Engineer: The target is a (2Fe-2S)-binding protein from a Cloacimonadota bacterium: MKISFILNGKKIELDVDPMRRLIDVLRDDLGRTEVKEGCGEGECGACTILLNGKPVTSCILNAIHADGAEIITSVHIAQTTIGKIIVDSFDENNAVQCGFCFPGFLVTSYHYLTQIGEANPSKIKKALSGNICRCTGYKKIIDSVMSACKKKQ

The starting design is an 86-residue minibinder: GEEVEEVMEELLRELEEELAELLNEFIENGNKKQLKFYIKMMVIMDEMIEEFREQEGVSKEEYKEFVKRMDAIVDRFFEMYRRYAQ

A model of the two together, with the target as the first chain:
């Protein structure tokens, strides 16, 4: 099946099995290795991307779900003004252990900053509840997003 | 085939060279921003993955192997940098 979508601002056209997992299309077929696979079941958030502006776990979606959509990954987000603020805030708070979880947290944090943006720990915790990191202390992650919210202002 | 393999090996070598230069730059400047280093590596790799995707005669299996090998290089350089930045 031919599908067409926008990936990080570029038009993509692929002939692919519509039931192929979206994470496999992004990683293996398009080289987006910043989209990490953790659990493969939608529970850890390592595979989080923006699909039509909303954070989704790409490991539980299929290629057909990308057809006609706009997809943005963590590396593209990191090059935006808000993305740079988030990256700097995580670096400043030492919220990086192995780096595996960060791409998913960057996507979710970007969504929070653009949609809510309030420096509120309870709201940040709710927004990040789909993202898990076993390497980095969760408090450091919350503090990083708090700092990013304050810098954005 | 052999032409695709030669291009693949050249791009893999180029990535190693560029990431080594990036690593040396961060070390020489005392730069300990780990995520900034990660993002810069991924941008470099993305450009080379796109170049390889445009090669004529590349099979799906060859492309998948190339991406896997590129990703392994990025992982290795990130690990080297993390040891420095600790």
């Amino acid at each position: 099946m031919k599908i067409s979508f926008i990936l990080n601002g570029k038009k993509i056209e692929l002939d692919v099995d519509p039931m192929r997992r979206l994470i496999d299309v992004l990683r293996d077929d398009l080289g987006r290795t910043e989209v990490k696979e953790g659990c493969g079941e939608g529970e850890c958030g390592a595979c989080t991307i923006l699909l039509n502006g909303k954070p989704v776990t790409s490991c539980i979606l299929n290629a057909i779900h990308a057809d006609g959509a706009e997809i943005i990954t963590s590396v593209h987000i990191a090059q935006t003004t808000i993305g740079k603020i988030i990256v700097d805030s995580f670096d400043e708070n030492n919220a990086v252990q192995c780096g595996f979880c960060f791409p998913g947290f960057l996507v979710t944090s970007y969504h929070y900053l653009t949609q809510i943006g309030e420096a509120n720990p309870s709201k940040i915790k709710k927004a990040l509840s789909g993202n898990i990191c076993r390497c980095t202390g969760y408090k450091k992650i919350i503090d990083s997003v708090m700092s990013a919210c304050k810098k954005k202002q | 085939g052999e032409e695709v393999e030669e291009v693949m090996e050249e791009l893999l070598r180029e990535l190693e060279e560029e990431l080594a230069e990036l690593l040396n730059e961060f070390i020489e400047n005392g730069n300990k921003k780990q995520l900034k280093f990660y993002i810069k590596m991924m941008v470099i790799m993305d450009e080379m993955i796109e170049e390889f995707r445009e090669q004529e005669g590349v099979s799906k299996e060859e492309y998948k192997e190339f991406v896997k090998r590129m990703d392994a290089i990025v992982d290795r350089f990130f690990e080297m940098y993390r040891r420095y930045a600790q």

Where do they meet?

Analyst: Binder helix 2 runs from the target's F90, D91, V96 and F102, past V75 and A78, to the loop at G31 to E34. Helix 3 reaches that loop too, along with the target's D28, D29 and Q97 to G99. All structures and binding effects here are predictions, not experimental findings.

Engineer: Take the binder changes M42->L and R82->Y. Does binding go up, go down or stay flat?

Analyst: Sharply down, in the prediction, so the starting design stays. M42 in helix 2 lies against the target's E34 and V75, while the shorter leucine reaches only V75. R82 in helix 3 hydrogen-bonds to the backbone of target Q97 and touches C98, whereas tyrosine just rests against Q97. Either loss could matter.

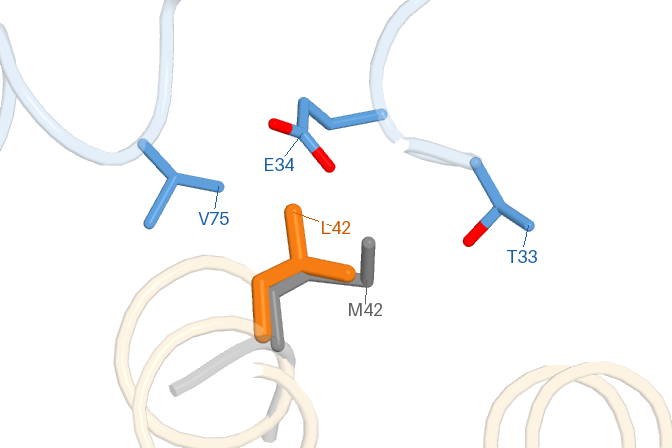
M42->L beside target T33, E34 and V75, with the old side chain gray, the new one orange and target residues blue. Only one of the repeated predictions is pictured each time, with dashes for its possible hydrogen bonds; the discussion ignores those that don't recur across predictions.

Engineer: Were the binder to carry Q34->P and M45->K, how would it fare?

Analyst: Likely better, and this becomes the best design so far. Proline has no backbone NH, so position 34 gives up its hydrogen bond to target D91, though it still touches V96. It may compensate by stiffening the start of helix 2. M45 only grazes the target's G31 and T33, while lysine hydrogen-bonds to T33 and the G31 backbone, plausibly a better match for that polar loop. Neither change can take sole credit.

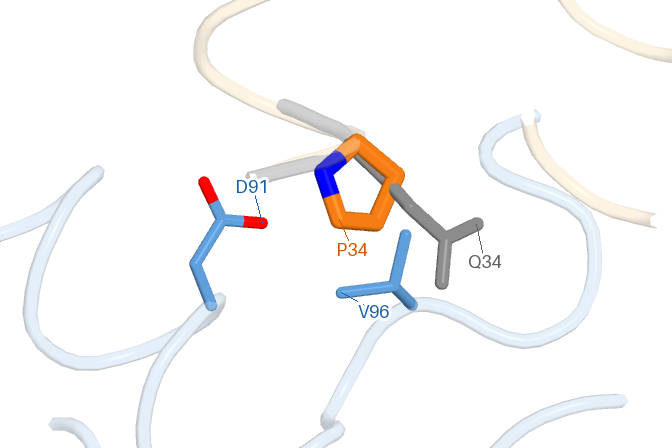
Q34->P beside target D91 and V96.

Engineer: Is K33->E with D75->E an improvement or a regression?

Analyst: Neither; it is predicted to perform on par, so it isn't kept. Binder position 33, in the loop before helix 2, only brushes target D91 with either charge. In helix 3, the longer E75 turns a faint contact with target K36 into a salt bridge. Exposed charge pairs often gain little because they compete with water.

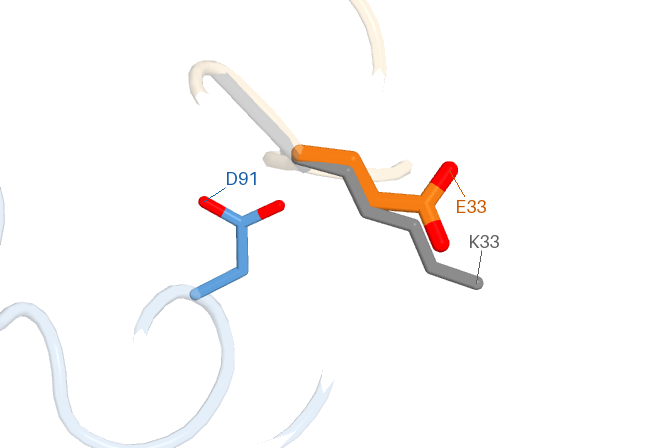
K33->E beside target D91.

Engineer: And K33->E with L35->V: up, down or flat?

Analyst: Flat, by prediction, and not adopted. E33 again hardly reaches target D91. L35, early in helix 2, nestles among the target's F90, D91, V96 and F102. Valine trades F90 for V87 and preserves the backbone hydrogen bond to D91, so a smaller hydrophobic side chain seems acceptable.

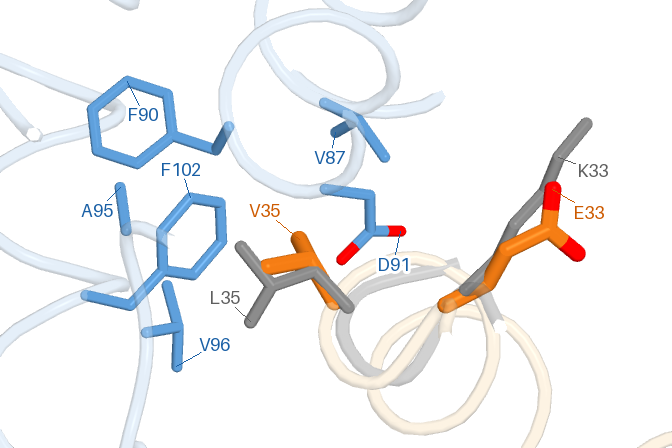
L35->V and K33->E near target V87, F90, D91, V96 and F102.

Engineer: How would a mutant with M48->L and R53->K compare?

Analyst: Likely on par, so both are left behind. Position 48 in helix 2 makes no lasting contact with the target either way. R53 hydrogen-bonds to the backbone of target D29, while lysine merely skims L30. That bond appears dispensable.

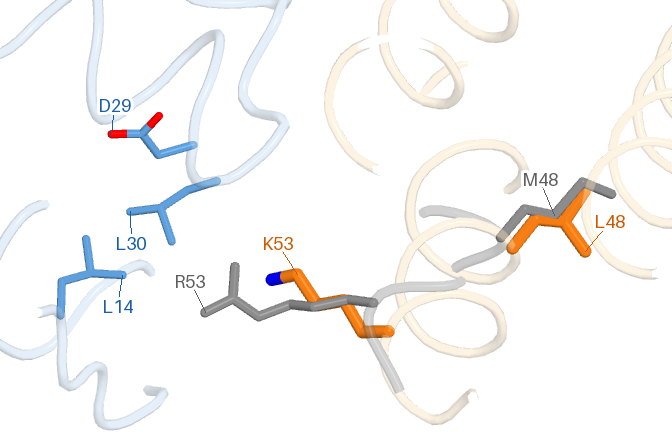
R53->K and M48->L, with target L14, D29 and L30.

Engineer: Do I39->Y and Y63->F improve binding or set it back?

Analyst: They are a predicted improvement, and both join P34 and K45 in the best design so far. I39 in helix 2 touches only target A78. Tyrosine spreads across S74, V75, A78, F102 and L106 and hydrogen-bonds to S74, which suits a largely hydrophobic patch with a polar edge. In helix 3, removing the hydroxyl at 63 extends the ring's contact from target D29 to L30 and G31, although binder K45 loses its bond to G31. The broader burial at 39 is a plausible cause, but it isn't isolated.

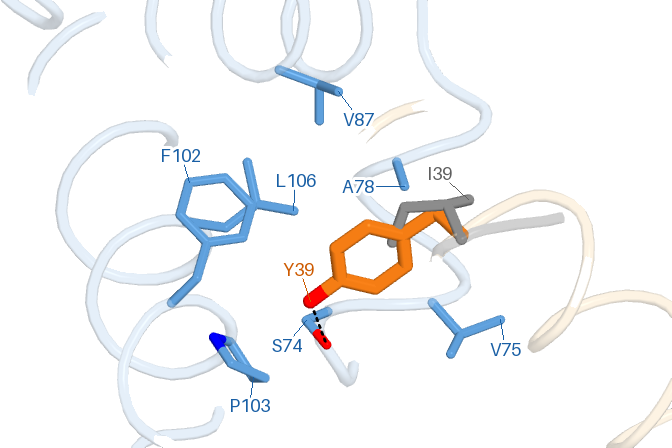
I39->Y among target S74, V75, A78, F102 and L106.

Engineer: Which way does binding move with K33->A and R82->K?

Analyst: The prediction is flat, so neither is retained. K33 now lies against target D91, and alanine largely withdraws. Lysine at 82 loses arginine's hydrogen bond to the target's Q97 backbone, only grazing Q97 and C98. Neither contact looks essential.

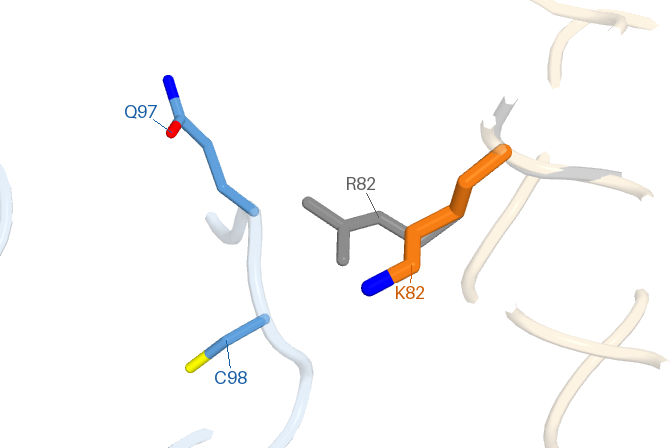
R82->K beside target Q97 and C98.

Engineer: Suppose R82->K comes with E2->G instead?

Analyst: Likely level with the best design so far, which stands. Position 2 in helix 1 stays clear of the target as either residue. K82 again gives up the bond to target Q97, further suggesting that the interface doesn't depend on it.

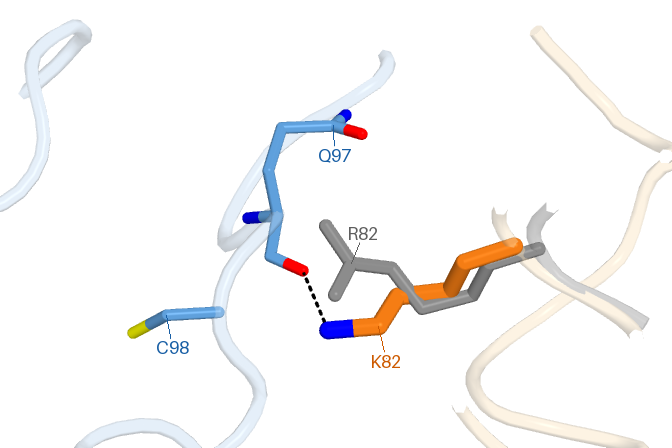
R82->K with target Q97 and C98.

Engineer: Is V43->L with F63->H a gain or a loss?

Analyst: Neither, as modelled, and it isn't carried forward. Valine and leucine at 43, in helix 2, both meet target Q79. The more polar histidine gives up phenylalanine's fit against the target's D29 to G31 and just brushes D28 and D29. Binder K45 regains its bond to G31, which may offset that, or the phenyl ring may contribute little.

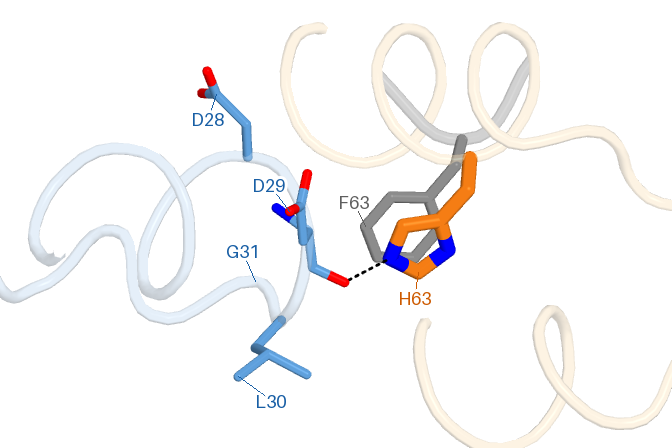
F63->H near target D28, D29, L30 and G31.

Engineer: Up, down or flat for K64->M and R82->M?

Analyst: Predicted flat, so the best design so far is unchanged. Methionine at 64, in helix 3, maintains contact with target D28 but cannot form lysine's salt bridge. M82 loses the hydrogen bond to target Q97 and scarcely reaches it. Both positive charges seem optional.

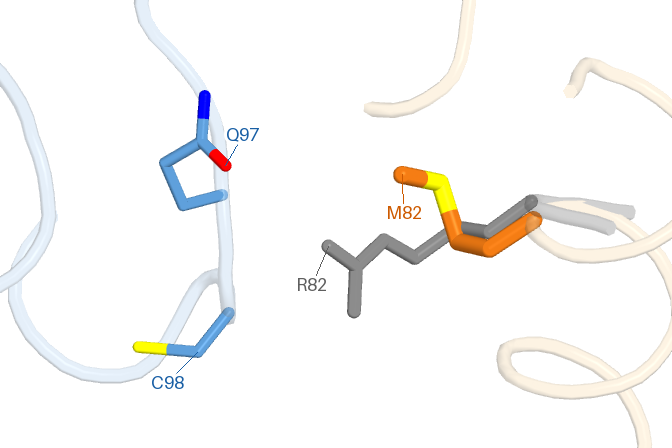
R82->M beside target Q97 and C98.

Engineer: Were the binder to carry L35->R and K45->I, how would it do?

Analyst: Likely worse, so it is set aside. R35 stays against the target's F90 and F102, adding a salt bridge to D91 and hydrogen bonds to the A95 and V96 backbones. Those may not repay the cost of bringing a charge into hydrophobic surroundings. Meanwhile, isoleucine at 45 loses lysine's hydrogen bond to target T33 and drops out of the interface. Either change could be responsible.

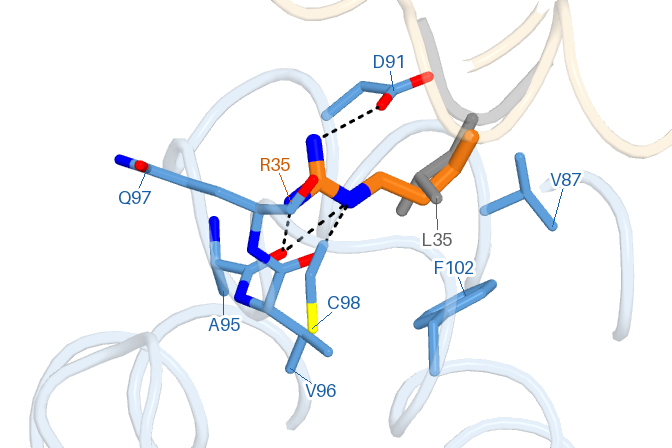
L35->R among target D91, A95, V96, Q97 and F102.

Engineer: Is F63->H with F78->R an improvement or a regression?

Analyst: A predicted regression, and not kept. H63 hydrogen-bonds to the target's D29 backbone but lets go of L30 and G31. F78 in helix 3 only skims target V96, C98 and G99, while arginine bonds to the C98 backbone. Binder K64 also loses its salt bridge to D28. Since H63 is tolerated alongside L43, suspicion falls on R78. Perhaps phenylalanine supports the binder's own fold; the contacts don't settle it.

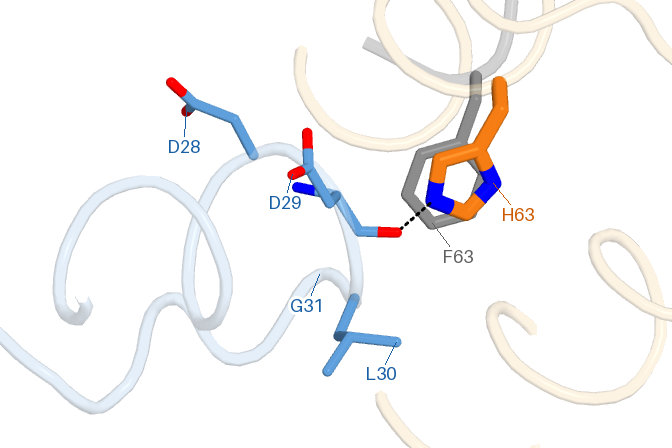
F63->H with target D28, D29, L30 and G31.

Engineer: What direction does binding take with L35->A and V43->L?

Analyst: It stays flat in the model, and neither change is adopted. Alanine sheds leucine's contacts with target F90 and V96 but still touches F102 and keeps the backbone hydrogen bond to D91. L43 meets target Q79 as valine does. Backbone placement at 35 may therefore matter more than side-chain bulk.

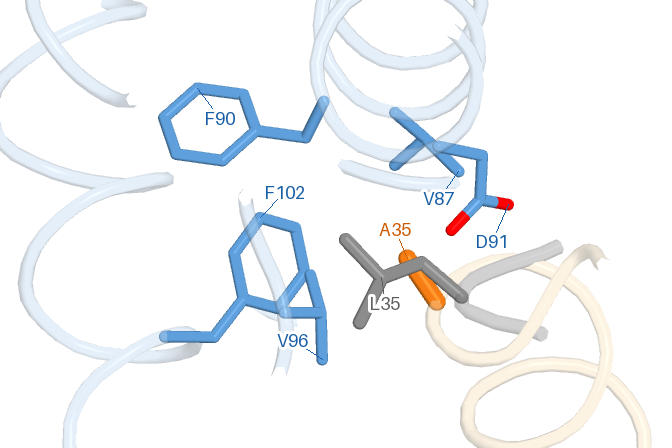
L35->A near target V87, F90, D91, V96 and F102.

Engineer: How would L35->M and Y39->K fare together?

Analyst: Likely far worse, so L35 and Y39 stay. Methionine preserves most of leucine's contacts, including the backbone bond to target D91. K39 touches the target's A78 and V87 but abandons S74, V75, F102 and L106, and binder Y38 loses its hydrogen bond to target K36. With valine and alanine tolerated at 35, I infer that the larger cost is replacing a snug aromatic ring with a charged chain.

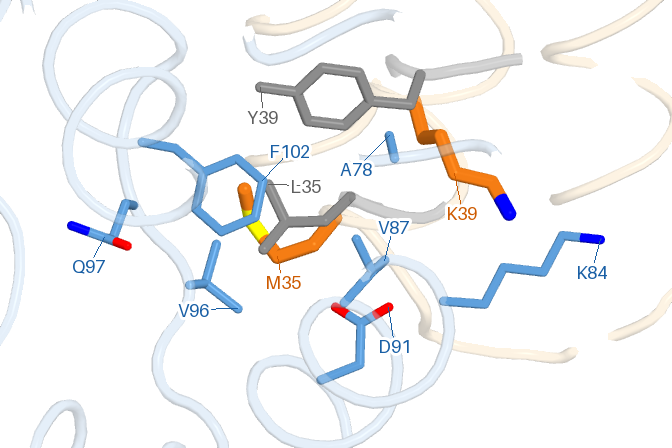
L35->M and Y39->K near target A78, V87, D91, V96 and F102.

Engineer: Does V43->I with R82->M help or hurt?

Analyst: Neither; predicted binding is on par, and the mutant isn't retained. Isoleucine leans on target Q79 just as valine does, so the extra carbon finds no new partner. M82 again forfeits the hydrogen bond to target Q97 without apparent cost.

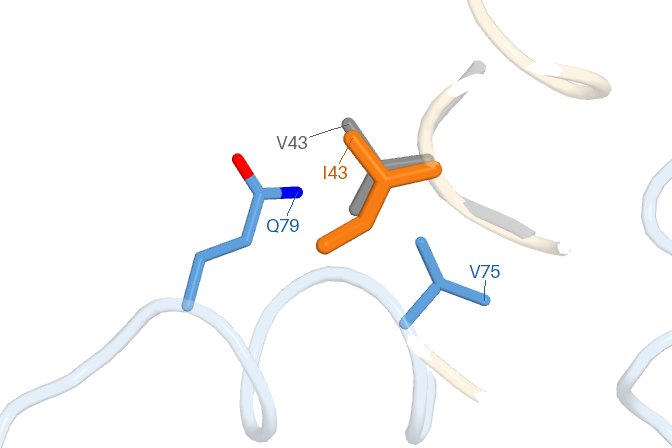
V43->I beside target V75 and Q79.

Engineer: Is it up, down or flat with K45->W and R82->H?

Analyst: Flat, according to the prediction, so the best design so far holds. Tryptophan replaces lysine's hydrogen bond to target T33 with one to the G31 backbone and lies against both residues. Histidine reproduces arginine's backbone bond to target Q97. Position 45 may need reach and a hydrogen-bond donor more than a charge.

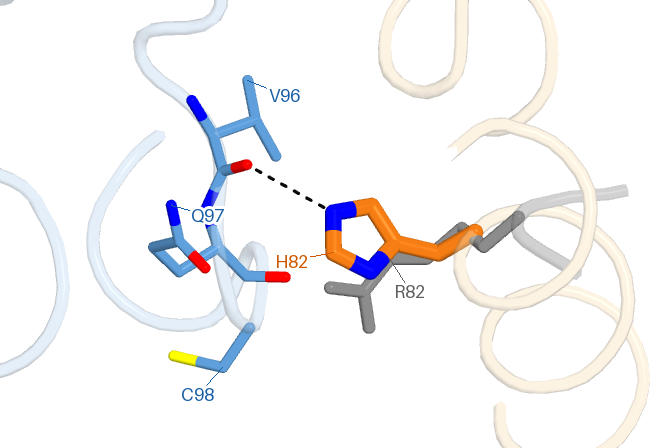
R82->H beside target V96, Q97 and C98.

Engineer: And if the binder carried M42->L and D46->E?

Analyst: Likely on par, and not kept. Leucine again retains target V75 and loses E34. D46 in helix 2 sits near the like charge of target E34. Glutamate shares that drawback but adds a salt bridge to R32 and a hydrogen bond to N8. Those gains may mask a cost from L42, or the steep predicted drop with M42->L and R82->Y may come mainly from tyrosine. The backgrounds differ, so that remains open.

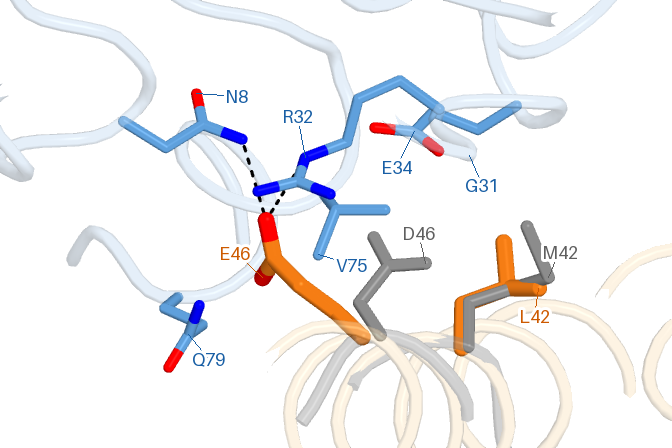
D46->E and M42->L near target N8, R32, E34 and V75.

Engineer: Which design comes out best overall?

Analyst: The one carrying Q34->P, I39->Y, M45->K and Y63->F. It is predicted to bind far better than the start, with a confidently modelled interface: GEEVEEVMEELLRELEEELAELLNEFIENGNKKPLKFYYKMMVIKDEMIEEFREQEGVSKEEFKEFVKRMDAIVDRFFEMYRRYAQ

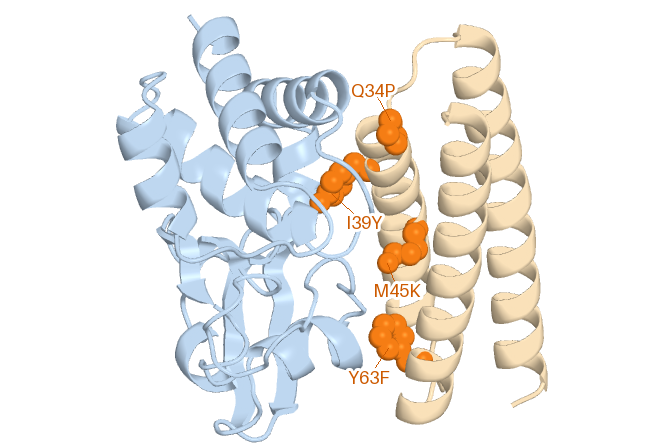
The whole final complex, with the target pale blue, the binder pale orange and side chains that differ from the start as orange spheres.

Engineer: So what does this target want from a binder?

Analyst: The predictions favor an interface carried by helix 2. Its start holds target D91 through the backbones of binder residues 35 and 36, with proline at 34 and an uncharged, hydrophobic side chain at 35, where size is flexible. Position 39 favors tyrosine, covering the target's V75, A78, F102 and L106 while bonding to S74. Methionine is the safer choice at 42, and 45 suits a long hydrogen-bond donor that reaches target G31 or T33.

On helix 3, the predictions favor phenylalanine at 63, though histidine can be tolerated, and keeping F78. Positions 33, 43, 53 and 64 accept the substitutions tried, and 82 accepts lysine, methionine or histidine. Avoid positive charges at 35, 39 and 78, isoleucine at 45 and tyrosine at 82, remembering that each loses predicted binding only as part of a pair. Extra salt bridges alone are no reason to expect a gain.